# Minibinder design against a DjlA N-terminal domain protein

An arginine on a loop of the target stands out at this site, with side chains from the first and third helices of the binder gathered around it. The target is a co-chaperone DjlA N-terminal domain-containing protein from Actinomycetes, possibly represented here by a single domain, and the binder has 88 residues. All structures and outcomes come from computational prediction rather than measurement, so real binding may differ.

Target sequence: MIFYTDEESRTLRTAVYGAMLLVSHADPGPVLEERFAGLRALTHLSHDLRVVLGAARPSVPAGTDEEIEPVVLEALRSTMKTLAARSPEDAASFPRAVLAICREVAEADGVVVDAEDAMVARIEGALVI

Starting binder: EKKVKKKIKEAKKELEALKKMLKKEEKKKKVDEKKIKELKKVITLVERYIQLAEYYLENGKPPDASVIINFLLAFVEEFMIRFEKDSN

Co-folded model of the target and the binder:
């Protein structure tokens, strides 16, 4: 069992939840259905990370998407550094799981628009160390 | 498991609050059809994902249930804040 600090755990929750929010907000379509569509995909994260995500409610700072995006992208980068240091296996699998979750959110209405693709690409860029 | 059951109870309380909000909107003198449609969608989705969390809990997957219910509660909280702001 790998243990993360409270700060590392909070950052992970912000990173995953924030990524889902940013993708859902990128398309002016039915935002609520898109957010809920990603919930099932959260179970594809590794067991240790699901324990961390399940320990507390996630949050992001209040603000516009423009204000939130840099916070979420930095949370993703910070999480990748933490995983690389503590769990090479999770560091290898986390980008795929997050991108799969974001794809589920983007594809909820059956069509992925350019704005969602662009947001997913920025999220993917934050997952590269 | 006991922490997950407590969170599921919290989500069910939020579901009842959403149903109350729907009834309030339906009784308004000038009915806002967009808000009513939105509330009905959220109520249906919340019910569905509470059932999913209960399914995972009953099938020996407490972490999966907990993740779903925590993220569901966060989404509902954001929705309620935005919805009440639009009411003013």
């Amino acid at each position: 069992m790998i243990f993360y600090t409270d700060e590392e755990s909070r950052t992970l929750r912000t990173a995953v939840y924030g990524a889902m929010l940013l993708v859902s907000h990128a398309d002016p379509g039915p935002v609520l259905e898109e957010r809920f569509a990603g919930l099932r995909a959260l179970t594809h994260l590794s067991h240790d990370l699901r324990v961390v995500l399940g320990a507390a409610r996630p949050s992001v700072p209040a603000g516009t998407d423009e204000e939130i995006e840099p916070v979420v992208l930095e949370a993703l980068r910070s999480t990748m550094k933490t995983l690389a240091a503590r769990s090479p296996e999770d560091a290898a699998s986390f980008p795929r799981a997050v991108l799969a979750i974001c794809r589920e959110v983007a594809e909820a209405d059956g069509v992925v628009v350019d704005a969602e693709d662009a947001m997913v690409a920025r999220i993917e860029g934050a997952l590269v160390i | 498991e006991k922490k997950v059951k407590k969170k599921i109870k919290e989500a069910k309380k939020e579901l009842e609050a959403l149903k109350k909000m729907l009834k309030k909107e339906e009784k308004k003198k000038k009915v806002d059809e967009k808000k009513i449609k939105e509330l009905k969608k959220v109520i249906t989705l919340v019910e569905r994902y509470i059932q999913l969390a209960e399914y995972y809990l009953e099938n020996g997957k407490p972490p999966d249930a907990s993740v779903i219910i925590n993220f569901l509660l966060a989404f509902v909280e954001e929705f309620m804040i935005r919805f009440e702001k639009d009411s003013n």

That arginine is the target's R57. Beside it lies a largely hydrophobic pocket, lined by target V16, Y17, M20, L39, L42, L53 and P58, which faces binder helix 3. Binder helix 2 runs along target L32, E33 and F36. Every mutation below is in the binder, and each variant is made from the current lead, initially the starting design.

## 1. L52F

Against the starting design, L52F likely ties on binding. The leucine, in helix 2, only grazes target R40, and the phenylalanine finds no lasting partner. Nearby, the salt bridge to target E33 passes from binder K41 to R48. The position seems too peripheral for a larger hydrophobe to help, and L52 stays.

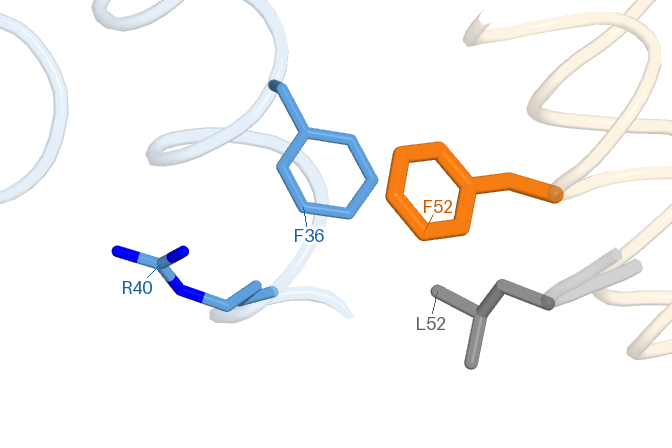
L52F near target F36 and R40, with the old side chain in gray, the new one in orange and target residues in blue. Dashes in these pictures mark polar contacts in a single prediction; the text goes by what most predictions agree on, which may be fewer bonds.

## 2. F71L

As a variant of the current lead, F71L is predicted to be a much weaker binder. F71 reaches from helix 3 into the pocket, touching target V16, Y17, M20, L39, L42, L53 and P58. With leucine, the binder cannot be placed reliably on the target. The smaller side chain probably leaves the pocket underfilled, so F71 is kept.

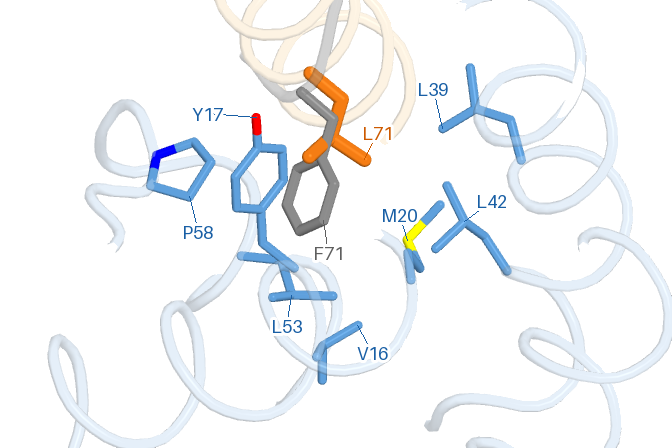
F71L among target V16, Y17, M20, L39, L42, L53 and P58.

## 3. L45V and E77K

The predicted binding verdict for L45V with E77K is steady. In helix 2, valine keeps the leucine's contacts with target E33 and F36. In helix 3, lysine gives up the glutamate's salt bridge to target R57 and gains nothing, which suggests that this bridge is dispensable. Neither mutation is carried forward.

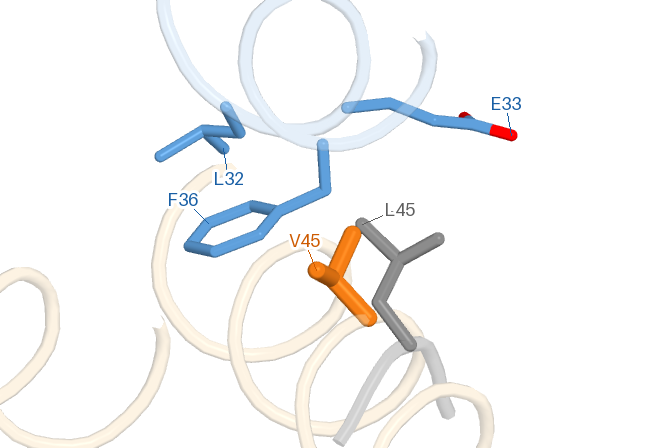
L45V beside target L32, E33 and F36.

## 4. L45K and L73F

Under L45K and L73F, modelled binding is worse. Lysine still lies against target F36 but loses contact with E33, despite their opposite charges. F73 in helix 3 rests on target R57 as the leucine did, while binder A74 and E77 lose touch with that arginine. Either mutation could be responsible, and both are dropped.

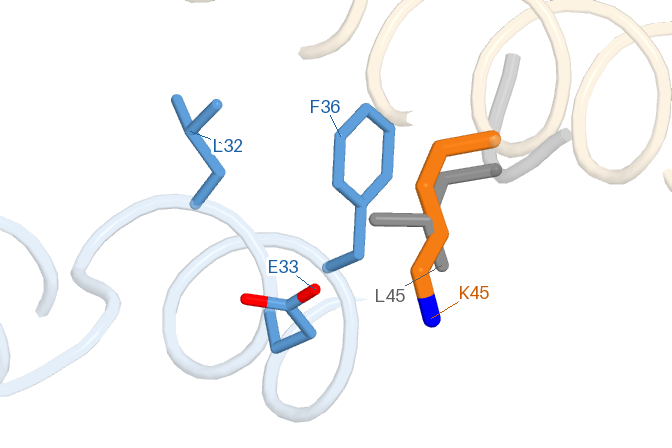
L45K with target L32, E33 and F36.

## 5. D64S and V67A

If D64S and V67A are engineered into helix 3, the target is expected to find a much tighter partner. The aspartate touched target T43 and formed a salt bridge with R50; serine simply hydrogen-bonds to R50. The valine met target L42, R50 and L53, whereas alanine meets only L53.

Binder P63 now reaches target H47 and R50, so smaller side chains may let this end of the helix settle closer. The credit belongs to the pair, and this variant becomes the current lead.

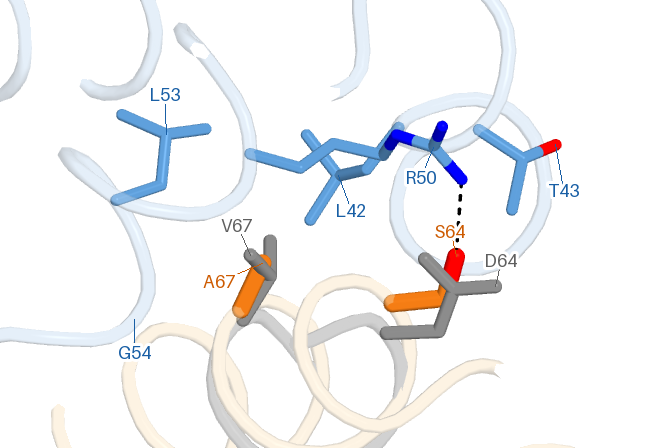
D64S and V67A facing target L42, T43, R50, L53 and G54.

## 6. L45M, Y56N, L73F and F75W

Together, L45M, Y56N, L73F and F75W lower predicted affinity sharply. Methionine retains target L32 but loses E33 and F36, and asparagine gives up the tyrosine's contact with target T43. F73 stays against target R57, although binder E77 again loses its bridge there. Tryptophan at 75, in helix 3, adds a hydrogen bond to target Y17 but leaves F36. Reduced coverage of F36 may contribute, though no mutation is isolated. The lead stands.

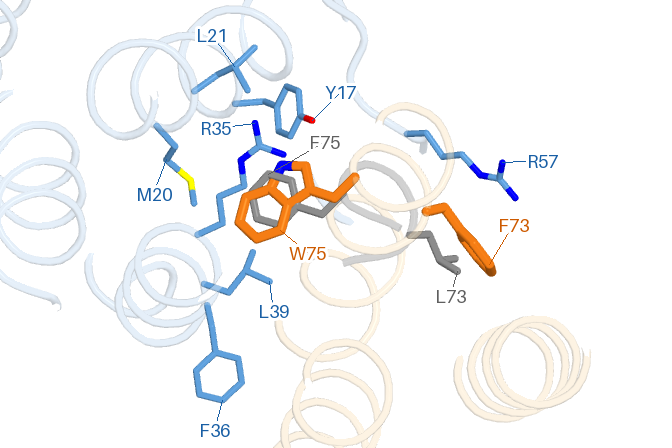
F75W and L73F with target Y17, M20, R35, F36, L39 and R57.

## 7. V42A, L45M, Y49N and P63A

Against the current lead, the combination of V42A, L45M, Y49N and P63A likely ties on binding. A42 only brushes target L32, and M45 this time holds E33 and F36 while losing L32. N49 preserves the tyrosine's hydrogen bond to the target F36 backbone and its contact with L39, but not its hold on the F36 side chain or R40. A63 keeps target R50 and V51 but loses H47. These positions appear to tolerate some trimming, and the lead is unchanged.

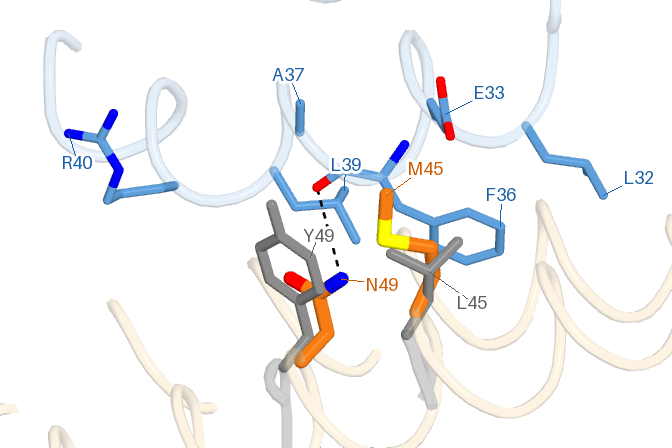
Y49N and L45M along target L32, E33, F36, L39 and R40.

## 8. K41R

The K41R variant is modelled as an equally effective binder. In the current lead this helix 2 lysine merely touches target E33, while arginine forms a salt bridge with it. Water competes for exposed charges, which may be why the bridge brings no clear gain. K41 remains.

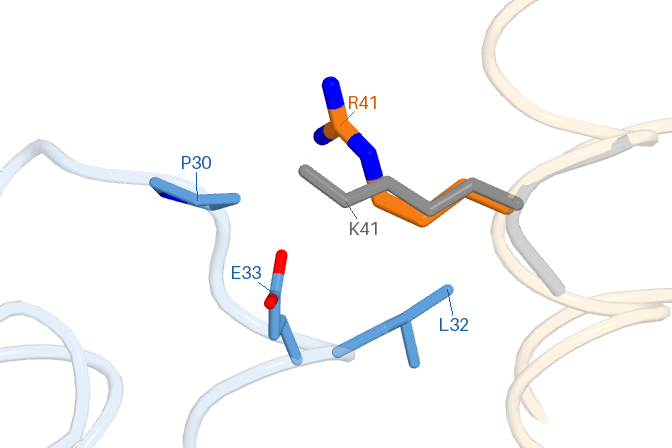
K41R near target P30, L32 and E33.

## 9. E10D, L45S, Y56V and E77H

For E10D, L45S, Y56V and E77H together, the computed verdict is worsened binding. D10 in helix 1 and H77 each lose a glutamate's salt bridge to target R57. Serine keeps target F36 but not L32 or E33, and V56 does not reach target T43. Losing the E77 bridge was tolerated in variant 3, so the other changes or their sum may explain the decline. None is kept.

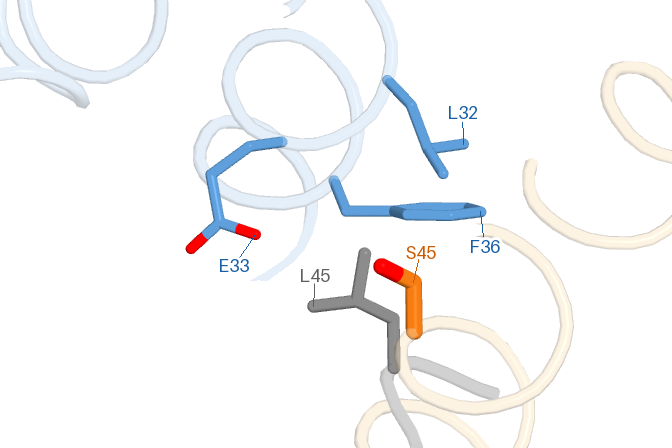
L45S opposite target L32, E33 and F36.

## 10. S64E

Under S64E, predicted binding is far worse. Glutamate replaces the serine's hydrogen bond with a salt bridge to target R50, yet binder P63 loses target H47, and helix 2 loses contacts with target L32 and R40. With the earlier aspartate result, this suggests that an acid fits poorly here, even opposite an arginine. S64 stays.

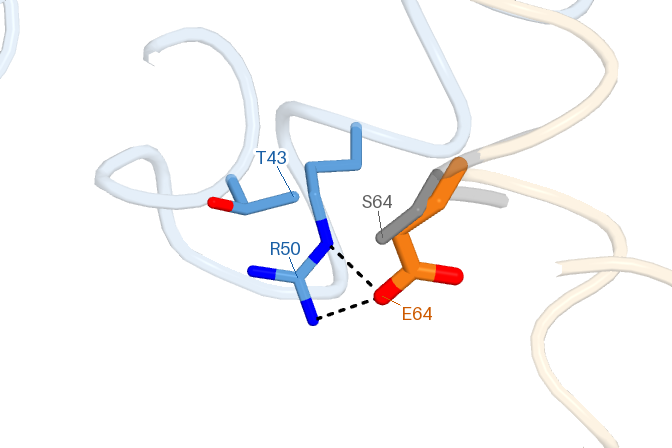
S64E next to target T43 and R50.

## 11. A67V, L73F, F75Y and E78A

With A67V, L73F, F75Y and E78A engineered into helix 3, the target should find a far looser partner, according to the prediction. In the lead, A67 touches target L53, L73 lies on R57, F75 spans Y17, M20, R35, F36 and L39, and E78 skims Y17 and L21. No dependable complex emerges for the variant, so its contacts cannot be read. Added bulk at 67, 73 or 75 is a plausible but unproven cause, and the set is discarded.

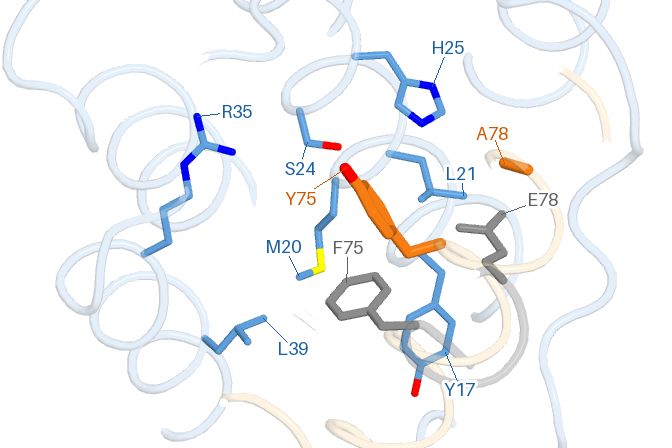
F75Y and E78A near target Y17, M20, L21, R35 and L39.

## 12. Y56F and L73N

Y56F with L73N lowers expected affinity steeply. The first removes the hydroxyl from the ring beside target T43; the second puts a polar amide where leucine lay against target R57. The binder's placement again becomes uncertain, leaving no contacts to tell the effects apart. Y56 and L73 are retained.

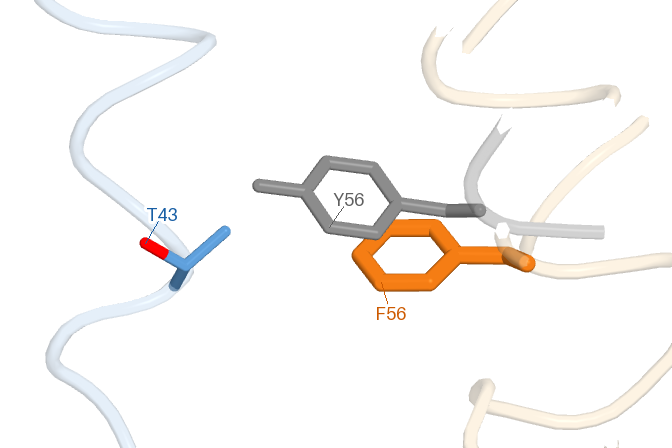
Y56F beside target T43.

## 13. K7H, L45I, P63W and A74D

Against the current lead, the variant with K7H, L45I, P63W and A74D likely loses on binding by a wide margin. H7 in helix 1 drops the lysine's faint contact with target G54 and A55, while I45 keeps all the leucine's partners. W63 trades target H47 for G54. D74 forms a salt bridge with target R57 but loses the alanine's contact with Y17. A charge at the pocket's rim or the bulky tryptophan could be the problem. The lead is unchanged.

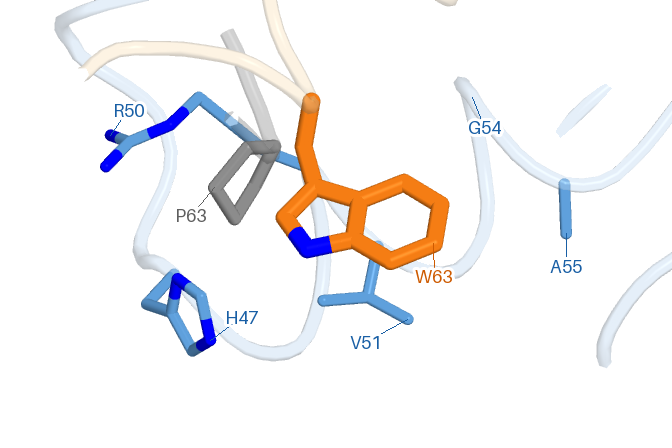
P63W with target H47, R50, V51, G54 and A55.

## 14. K7R and F71Y

The K7R and F71Y variant is predicted to be a weaker binder. R7 gains a hydrogen bond to the target A55 backbone. Y71 bonds to the target R13 backbone but leaves L39, and binder F75 loses target Y17, M20 and L39. The hydroxyl may shift the ring and disturb its neighbour, although K7R cannot be excluded. Neither is adopted.

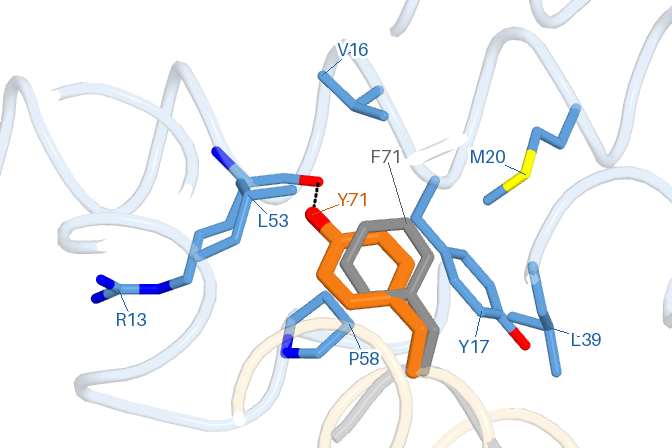
F71Y among target R13, V16, Y17, M20, L39, L53 and P58.

## 15. P63E

The modelled binding verdict for P63E is steady. Glutamate keeps the proline's contacts with target H47, R50 and V51 and adds a salt bridge to R50. The start of helix 3 seems to have room for an acid that position 64 lacks, but with no clear gain P63 stays.

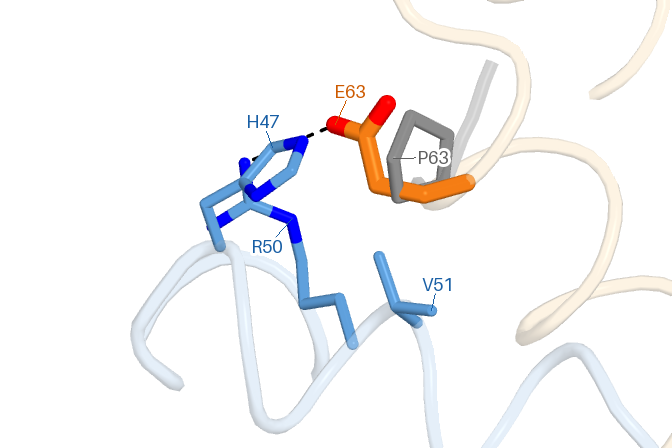
P63E against target H47, R50 and V51.

## 16. F75L

Under F75L, computed binding is better. Leucine keeps the phenylalanine's contacts with target Y17, R35, F36 and L39 while giving up M20, and binder V46 loses target F36. The contacts alone do not explain the gain; a smaller hydrophobe may fit more easily beside binder F71. This variant becomes the current lead.

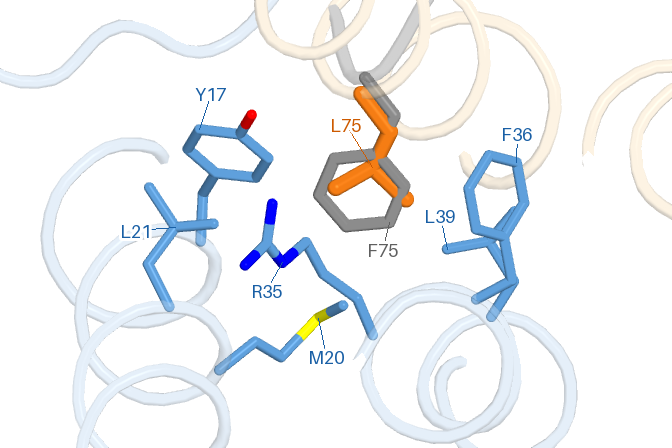
F75L with target Y17, M20, R35, F36 and L39.

## 17. L72H

If L72H is engineered into this binder, the target is predicted to find it a much looser partner. The helix 3 leucine covers target F36 and L39, whereas histidine makes no persistent contact. A polar ring probably suits this hydrophobic patch poorly, so L72 is kept.

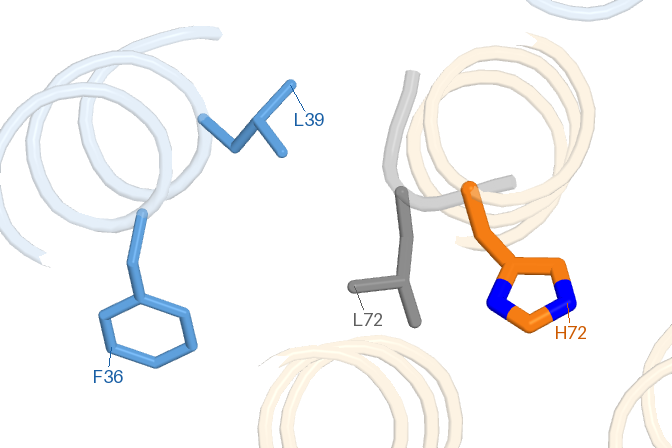
L72H facing target F36 and L39.

## 18. E1S, V42A, S66A and F79Y

Together, E1S, V42A, S66A and F79Y raise predicted affinity. Residue 1 has no stable target contact in either form. A42 only skims target L32, which Y79 touches as the phenylalanine did. A66 stays against target G54, and binder V46 regains target F36. These small shifts do not identify a cause, though alanine's preference for helices may help. All are carried forward.

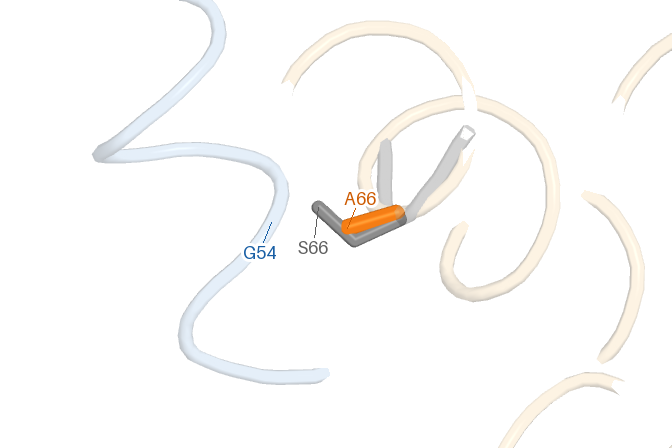
S66A beside target G54.

## The resulting design

Variant 18 is the best overall, differing from the start by E1S, V42A, D64S, S66A, V67A, F75L and F79Y. Its predicted binding is far better than the starting design's, and its interface is modelled with confidence.

Final binder: SKKVKKKIKEAKKELEALKKMLKKEEKKKKVDEKKIKELKKAITLVERYIQLAEYYLENGKPPSAAAIINFLLALVEEYMIRFEKDSN

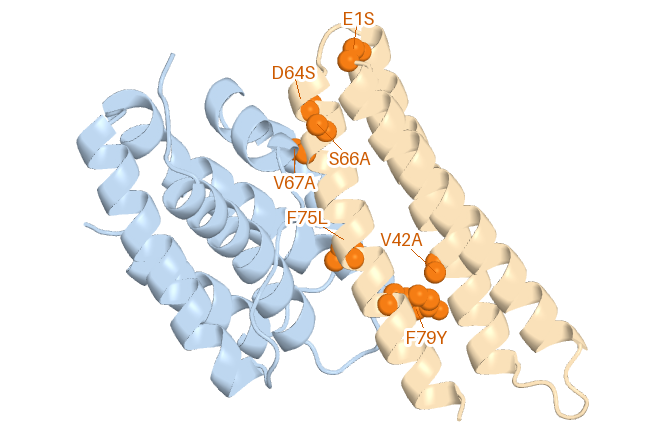
The final complex, with the target in pale blue, the binder in pale orange and side chains that differ from the start as orange spheres.

## What this target wants

The predictions favor a hydrophobic face on binder helix 3: phenylalanine at 71 to fill the pocket, leucine at 72 over target F36 and L39, and leucine rather than phenylalanine at 75. Toward target R50 and L53, they favor small residues, with serine at 64 and alanine at 67 as a pair.

Binder N70 hydrogen-bonds to the target backbone at L53, G54 and A56 and is never mutated. It is reasonable to retain, as are Y56, L73 and A74, whose replacements appear only in losing combinations. On helix 2, a nonpolar residue at 45 against target F36 looks safest, while 41, 42, 49 and 52 seem more permissive.

The clearest things to avoid are leucine at 71, histidine at 72 and glutamate at 64. New salt bridges to target E33 or R50 bring no predicted gain in single mutants, so the modelled site appears to reward fit more than added charge pairing.